Q: The target is a DUF5611 domain-containing protein from Methanomicrobiales, and the binder is a nanobody.

Target sequence: MQEYPIKRGLTKDLETRAVSELKNCFGVAPEKTGKGYRIAFGALKRLDVIIGAGGKTVTIDTESDLSATDVVIIDTNKRFRKFLDAVTGFSTKERVKRAKSAAEG

Starting nanobody: EVQLLESGGGLVQPGGSLRLSCAASGRTFELESMAWFRQAPGKERELVSEIFMFNLAIYADSVKGRFTISRDNSKNTLYLQMNSLKPEDTAVYYCNAERYSGGGSEYYWGQGTLVTVSS

How does this design sit on the target?

A: Mostly through CDR2. Counting sequentially along each chain, without antibody numbering, binder Phe52, Met53, Phe54, Leu56 and Ile58 cover a largely hydrophobic patch around target Leu44, Ile73 and Phe80. In CDR3, Tyr100 rests against target Arg81. All structures and effects on binding here are computed, not measured.

Q: The first step mutates binder Asn55, which has no steady target contact, to Asp. What happens?

A: It scores level with the start, which remains the running best. The pose shifts, but Asp55 finds no partner either, which may be why its charge matters little.

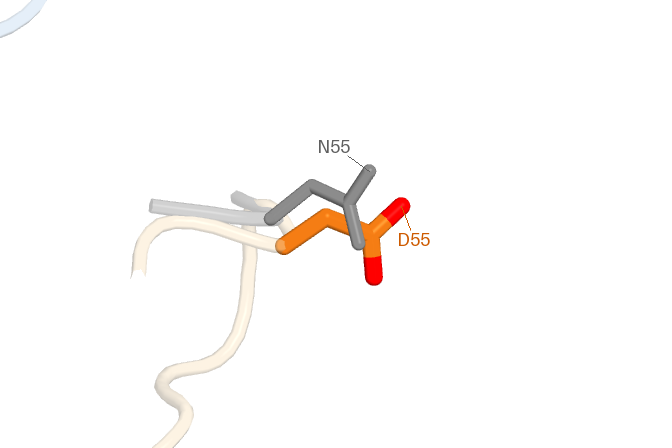
Asn55 to Asp, with the old side chain gray and the new one orange; target residues, blue in close-ups, are too distant to appear here. Only one of the repeated predictions is pictured each time, with dashes for its possible hydrogen bonds; only those that persist from model to model count as bonds in the text.

Q: Binder Met53 lies against target Phe80. What about Met53 to Glu?

A: That scores below the start. No reliable pose emerges, but a carboxylate is probably a poor substitute for a greasy side chain beside an aromatic ring.

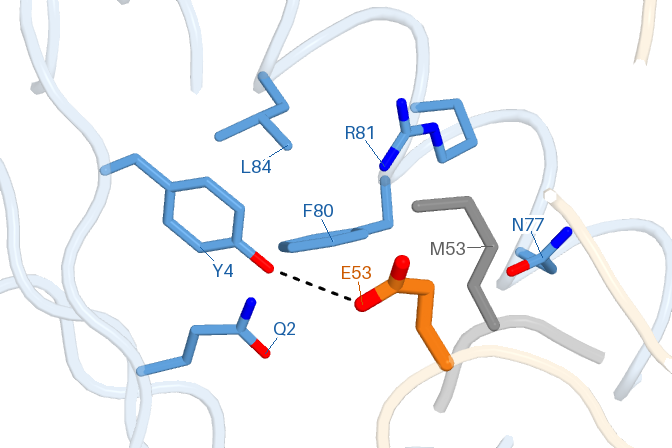
Met53 to Glu, with target Tyr4, Asn77, Phe80 and Arg81.

Q: And Leu56 to Ile? The leucine touches target Ala43, Ser64, Leu66 and Ile73.

A: A weaker binder is expected. Ile56 keeps only Ala43 and Ile73, and the pose shifts. Branching nearer the backbone may fit this spot poorly, and a new salt bridge from binder Glu32 to target Arg95 does not make up the difference.

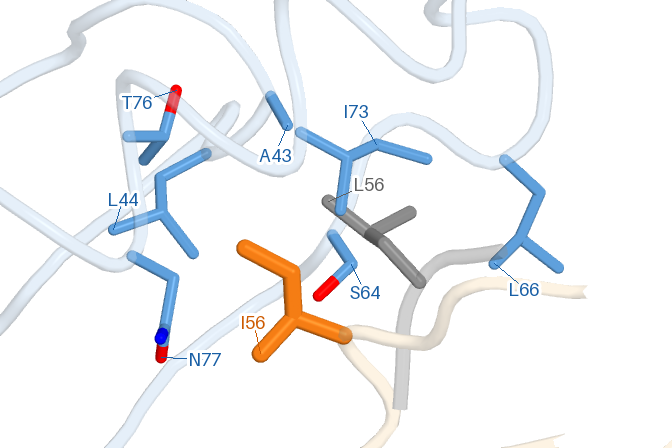
Leu56 to Ile, with target Ala43, Ser64, Leu66 and Ile73.

Q: Binder Phe54 contacts target Leu44, Thr62 and Phe80, with a backbone hydrogen bond to Ser64. How does Phe54 to Ile fare?

A: About the same as the start, so it is not kept. In a shifted pose, Ile54 loses the hydrogen bond but retains the packing partners, while binder Met53 gains target Tyr4. The gains and losses may cancel.

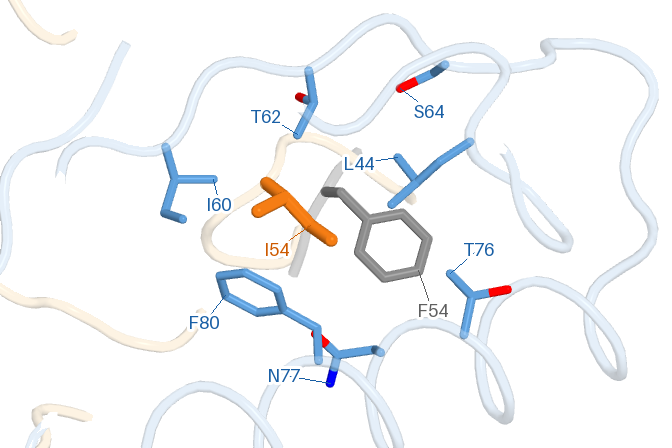
Phe54 to Ile, with target Leu44, Thr62, Ser64 and Phe80.

Q: In CDR1, Phe29 has no consistent target partner. What does Phe29 to Met do?

A: Predicted binding holds steady, and the start stays. The pose moves, but Met29 does not engage the target either.

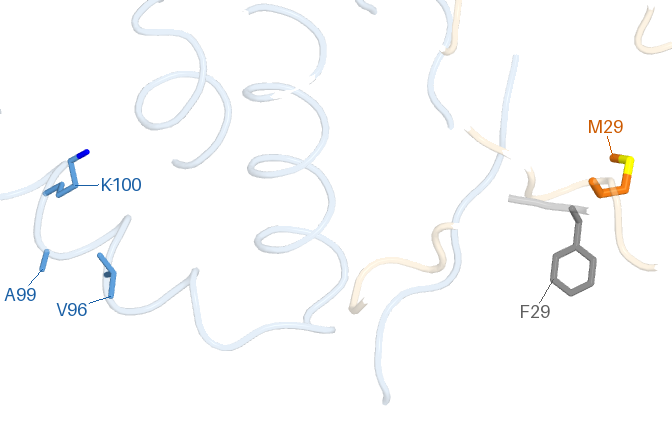
Phe29 to Met, with target Val96, Ala99 and Lys100.

Q: What about Tyr100 to Glu, where the binder's ring leans on target Arg81?

A: It scores below the start, even though Glu100 forms a salt bridge with Arg81. The pose shifts, separating binder Phe54 from target Leu44 and binder Leu56 from target Leu66, while other contacts form. The charge pair may not repay the cost of stripping water from it.

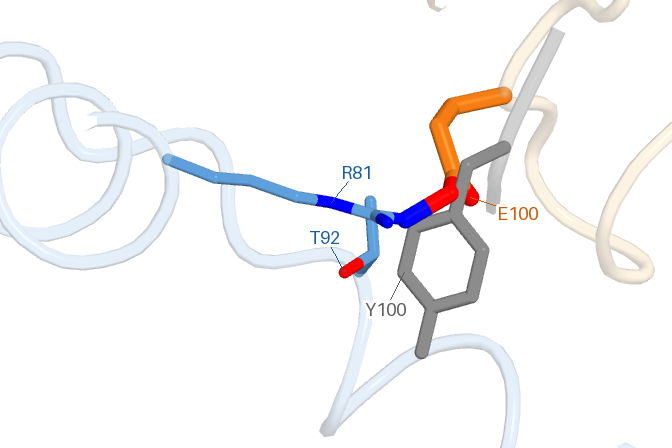
Tyr100 to Glu, with target Arg81 and Thr92 and the old binder overlaid on the new pose.

Q: And Leu56 to Arg, at the binder position between target Ala43, Ser64, Leu66 and Ile73?

A: This is expected to be a far weaker binder, and its placement is uncertain. A long, charged side chain probably cannot settle where the compact, nonpolar leucine sits.

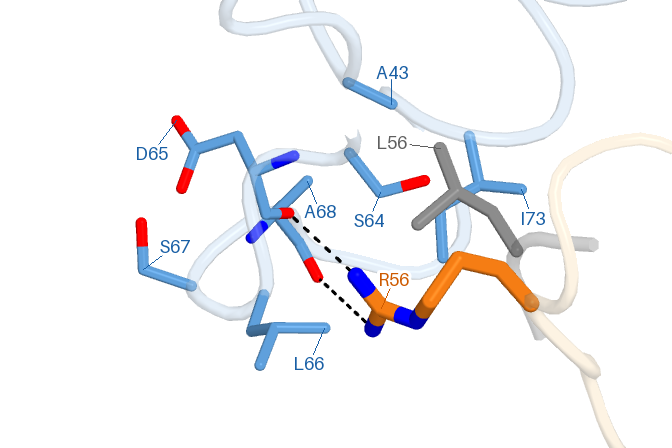
Leu56 to Arg, with target Ala43, Ser64, Leu66 and Ile73.

Q: Back at the binder tyrosine beside target Arg81, how does Tyr100 to Arg compare?

A: It roughly ties with the start and is set aside. Arg100 lies against target Arg81 and Thr92 despite the like charges. Since glutamate does worse, charge alone does not explain this position; a large side chain may matter more.

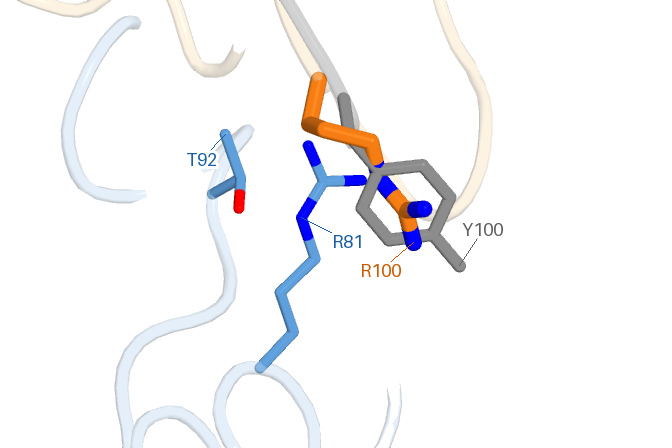
Tyr100 to Arg, with target Arg81 and Thr92.

Q: Its CDR3 neighbor Arg99 makes no lasting target contact. What comes of Arg99 to Ile?

A: It scores above the start and becomes the running best. Ile99 packs against Thr92 and Lys93 on a target helix. The pose adjusts, bringing binder Thr28 onto target Val96 and binder Phe52 onto target Ile74. Isoleucine likely offers a nonpolar foothold where arginine would face the positive Lys93.

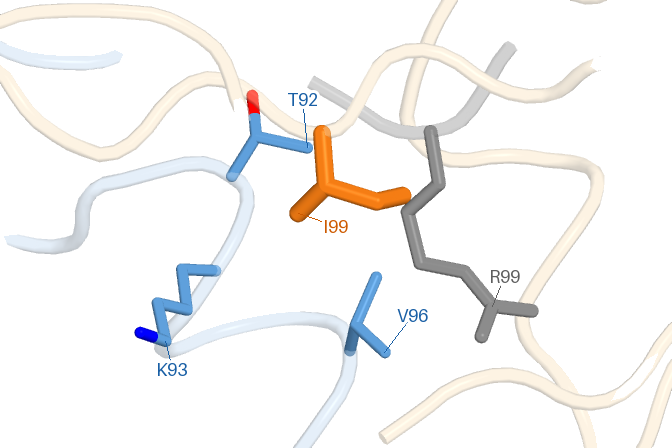
Arg99 to Ile, with target Thr92, Lys93 and Val96.

Q: With binder Thr28 now on target Val96, what does Thr28 to Ile do?

A: The design is expected to be a stronger binder, so Ile28 is carried forward. Yet it only grazes Val96, and binder Tyr100 loses a backbone hydrogen bond to target Thr92. The contacts do not explain the gain.

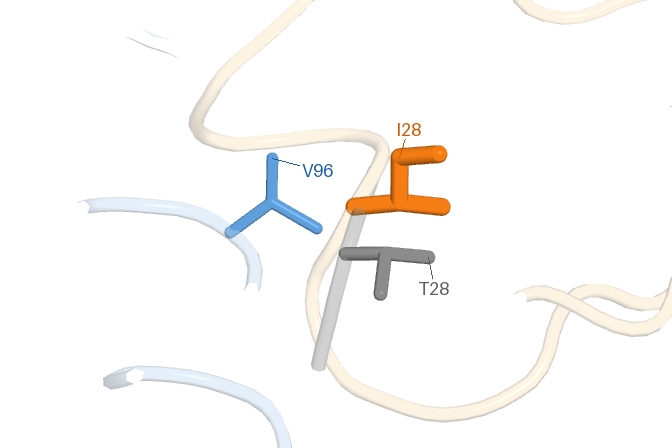
Thr28 to Ile, with target Val96.

Q: And Tyr107 to Asn, at a CDR3 position with no steady hold on the target?

A: It scores above the running best and joins Ile28 and Ile99. Asn107 has no target partner either, and binder Glu106 stops packing against target Lys93, so the reason is unclear.

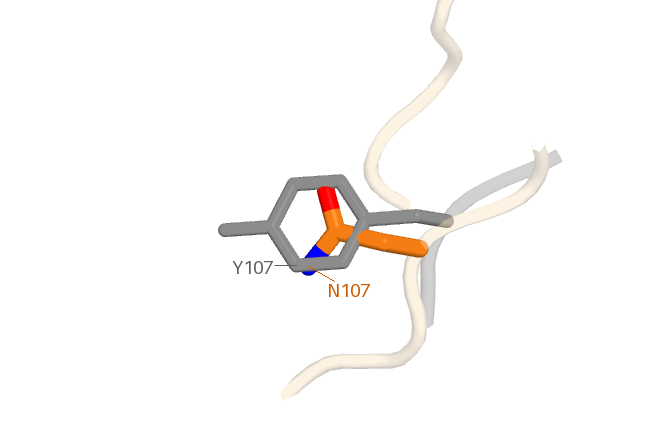
Tyr107 to Asn, with no target residue near enough to show.

Q: Binder Leu56 now touches target Ala43, Ser64 and Ile73. What about Leu56 to Tyr?

A: It scores far below the running best, with no dependable pose. The ring may be too bulky. Together with isoleucine and arginine, this suggests a site that is particular about leucine's shape.

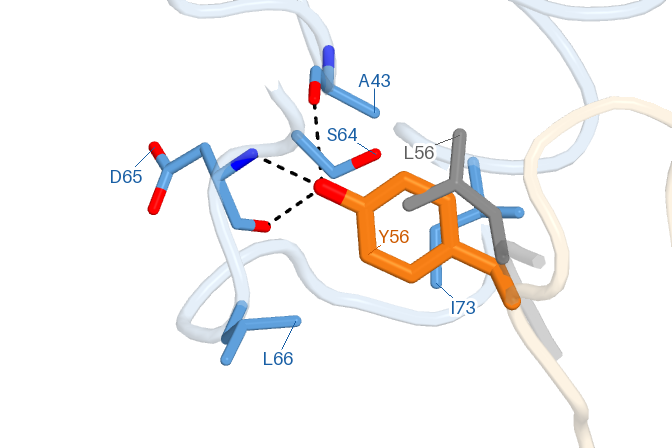
Leu56 to Tyr, with target Ala43, Ser64, Leu66 and Ile73.

Q: Binder Glu32 hydrogen-bonds to target Asn77 and both packs and forms a salt bridge with Arg81. What follows from Glu32 to Asp?

A: No real change is predicted, and glutamate stays. The shorter Asp32 keeps only the salt bridge, so a smaller acid apparently serves as well.

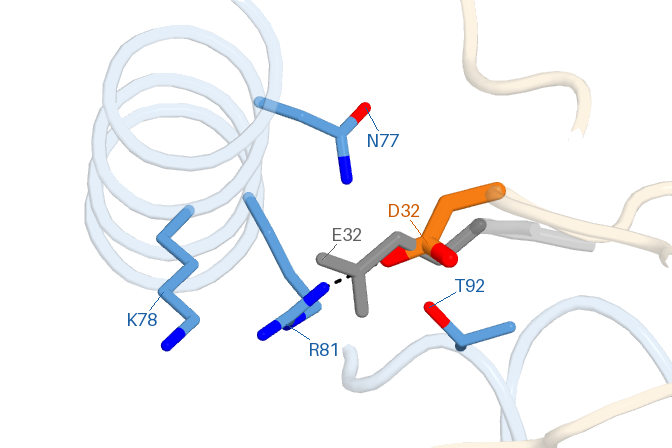
Glu32 to Asp, with target Asn77, Lys78, Arg81 and Thr92.

Q: How about Ile99 to Phe, where the binder meets target Thr92 and Lys93?

A: That is expected to be a weaker binder. Phe99 keeps Lys93 and reaches target Val96 but leaves Thr92. The compact isoleucine probably sits better against this part of the helix.

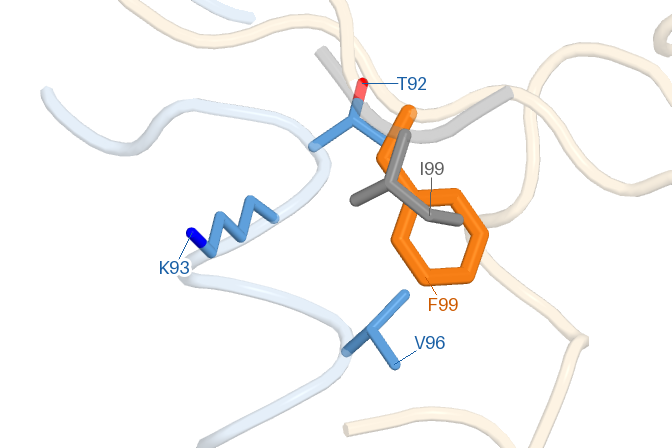
Ile99 to Phe, with target Thr92, Lys93 and Val96.

Q: Binder Phe54 now reaches target Ile60 as well as Leu44, Thr62, Ser64 and Phe80. What does Phe54 to Leu give?

A: A design that scores below the running best. Leu54 loses Ile60 and the backbone hydrogen bond to Ser64. Isoleucine also loses that bond without penalty, but in a design lacking the Ile60 contact, so the ring's reach may be what counts here.

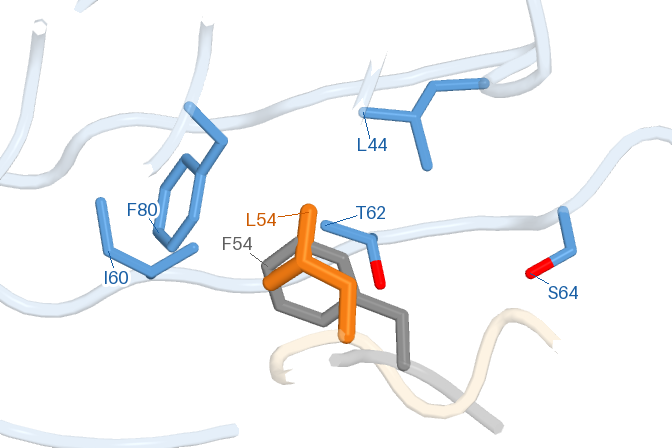
Phe54 to Leu, with target Leu44, Ile60, Thr62, Ser64 and Phe80.

Q: Binder Glu30 just brushes target Thr92, Arg95 and Val96. And Glu30 to Thr?

A: It scores on a par with the running best and is not adopted. Thr30 makes no steady contact, suggesting that glutamate's light touches contribute little.

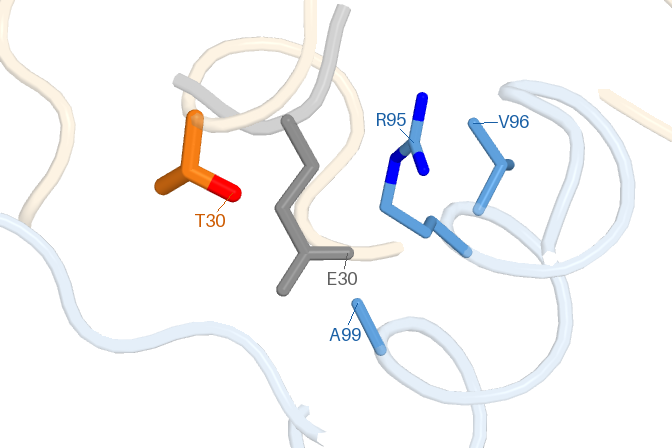
Glu30 to Thr, with target Arg95, Val96 and Ala99.

Q: What about Glu32 to Tyr, replacing the binder acid that pairs with target Asn77 and Arg81?

A: A much weaker binder is expected. Tyr32 still lies against Arg81, but the salt bridge and hydrogen bond vanish, as does binder Met53's backbone bond to target Asn77. Since aspartate is tolerated, lost charge or added bulk is the likely cause.

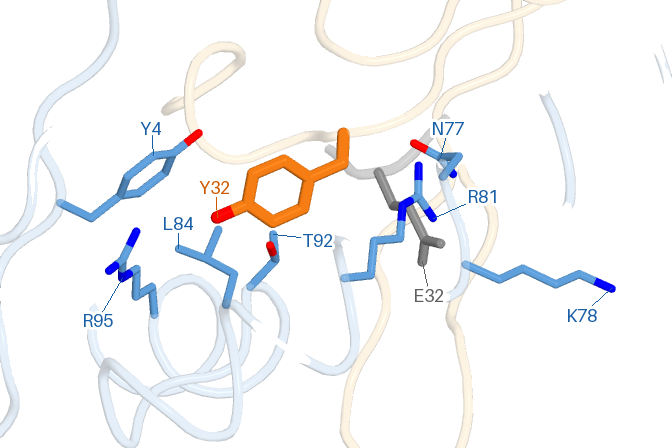
Glu32 to Tyr, with target Asn77, Arg81, Thr92 and Arg95.

Q: Ile99 to Arg restores the binder's original residue in place of the one touching target Thr92 and Lys93. How does it fare?

A: It scores far below the running best. Arg99 again finds no stable partner, and the pose shifts. The design evidently still depends on Ile99, even with Ile28 and Asn107 present.

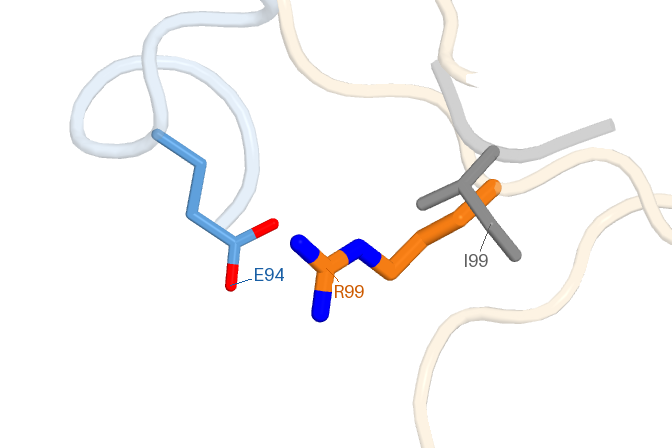
Ile99 to Arg, with target Glu94 and the old binder overlaid on the new pose.

Q: And Glu30 to Phe, where the binder skims target Thr92, Arg95 and Val96?

A: This scores above the running best and replaces it. Phe30 packs against target Tyr4, Arg95 and Ala99, and binder Arg27 also reaches Ala99. The ring probably covers surface that glutamate and threonine leave open. That seems to outweigh binder Glu32 losing its salt bridge to target Arg81 and nearing the like-charged Asp85.

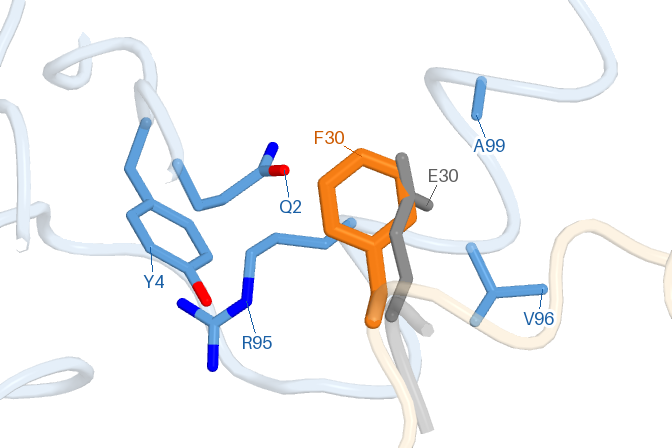
Glu30 to Phe, with target Tyr4, Arg95, Val96 and Ala99.

Q: Which design comes out best overall?

A: The one combining Thr28 to Ile, Glu30 to Phe, Arg99 to Ile and Tyr107 to Asn. It scores far above the start, and its interface is predicted with confidence.

Its sequence: EVQLLESGGGLVQPGGSLRLSCAASGRIFFLESMAWFRQAPGKERELVSEIFMFNLAIYADSVKGRFTISRDNSKNTLYLQMNSLKPEDTAVYYCNAEIYSGGGSENYWGQGTLVTVSS

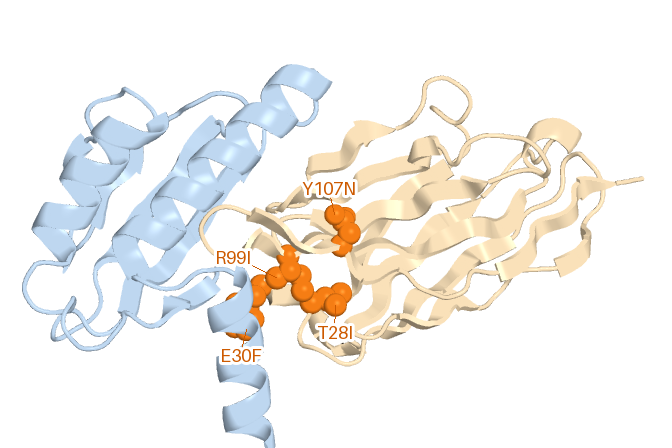
The final complex, with the target pale blue, the binder pale orange and the mutated side chains as orange spheres.

Q: So what does this target want from a binder?

A: The predictions favor a hydrophobic CDR2. Binder Phe52 and Ile58 cover target Ile73 and Ile74, though neither is varied here. Met53 and the Phe54 ring meet target Phe80, and Leu56 outscores every replacement tried. They also favor nonpolar contact with the target helix from Thr92 to Ala99, through a compact Ile99 and an aromatic Phe30 on the binder. Near target Arg81, they prefer an acid at binder position 32 and accept tyrosine or arginine at 100. Binder Ile28 and Asn107 help for unexplained reasons.

They disfavor glutamate at binder positions 53 and 100, leucine at 54, tyrosine at 32, arginine or phenylalanine at 99, and charge, bulk or altered branching at 56. A new salt bridge alone is no assurance of stronger predicted binding.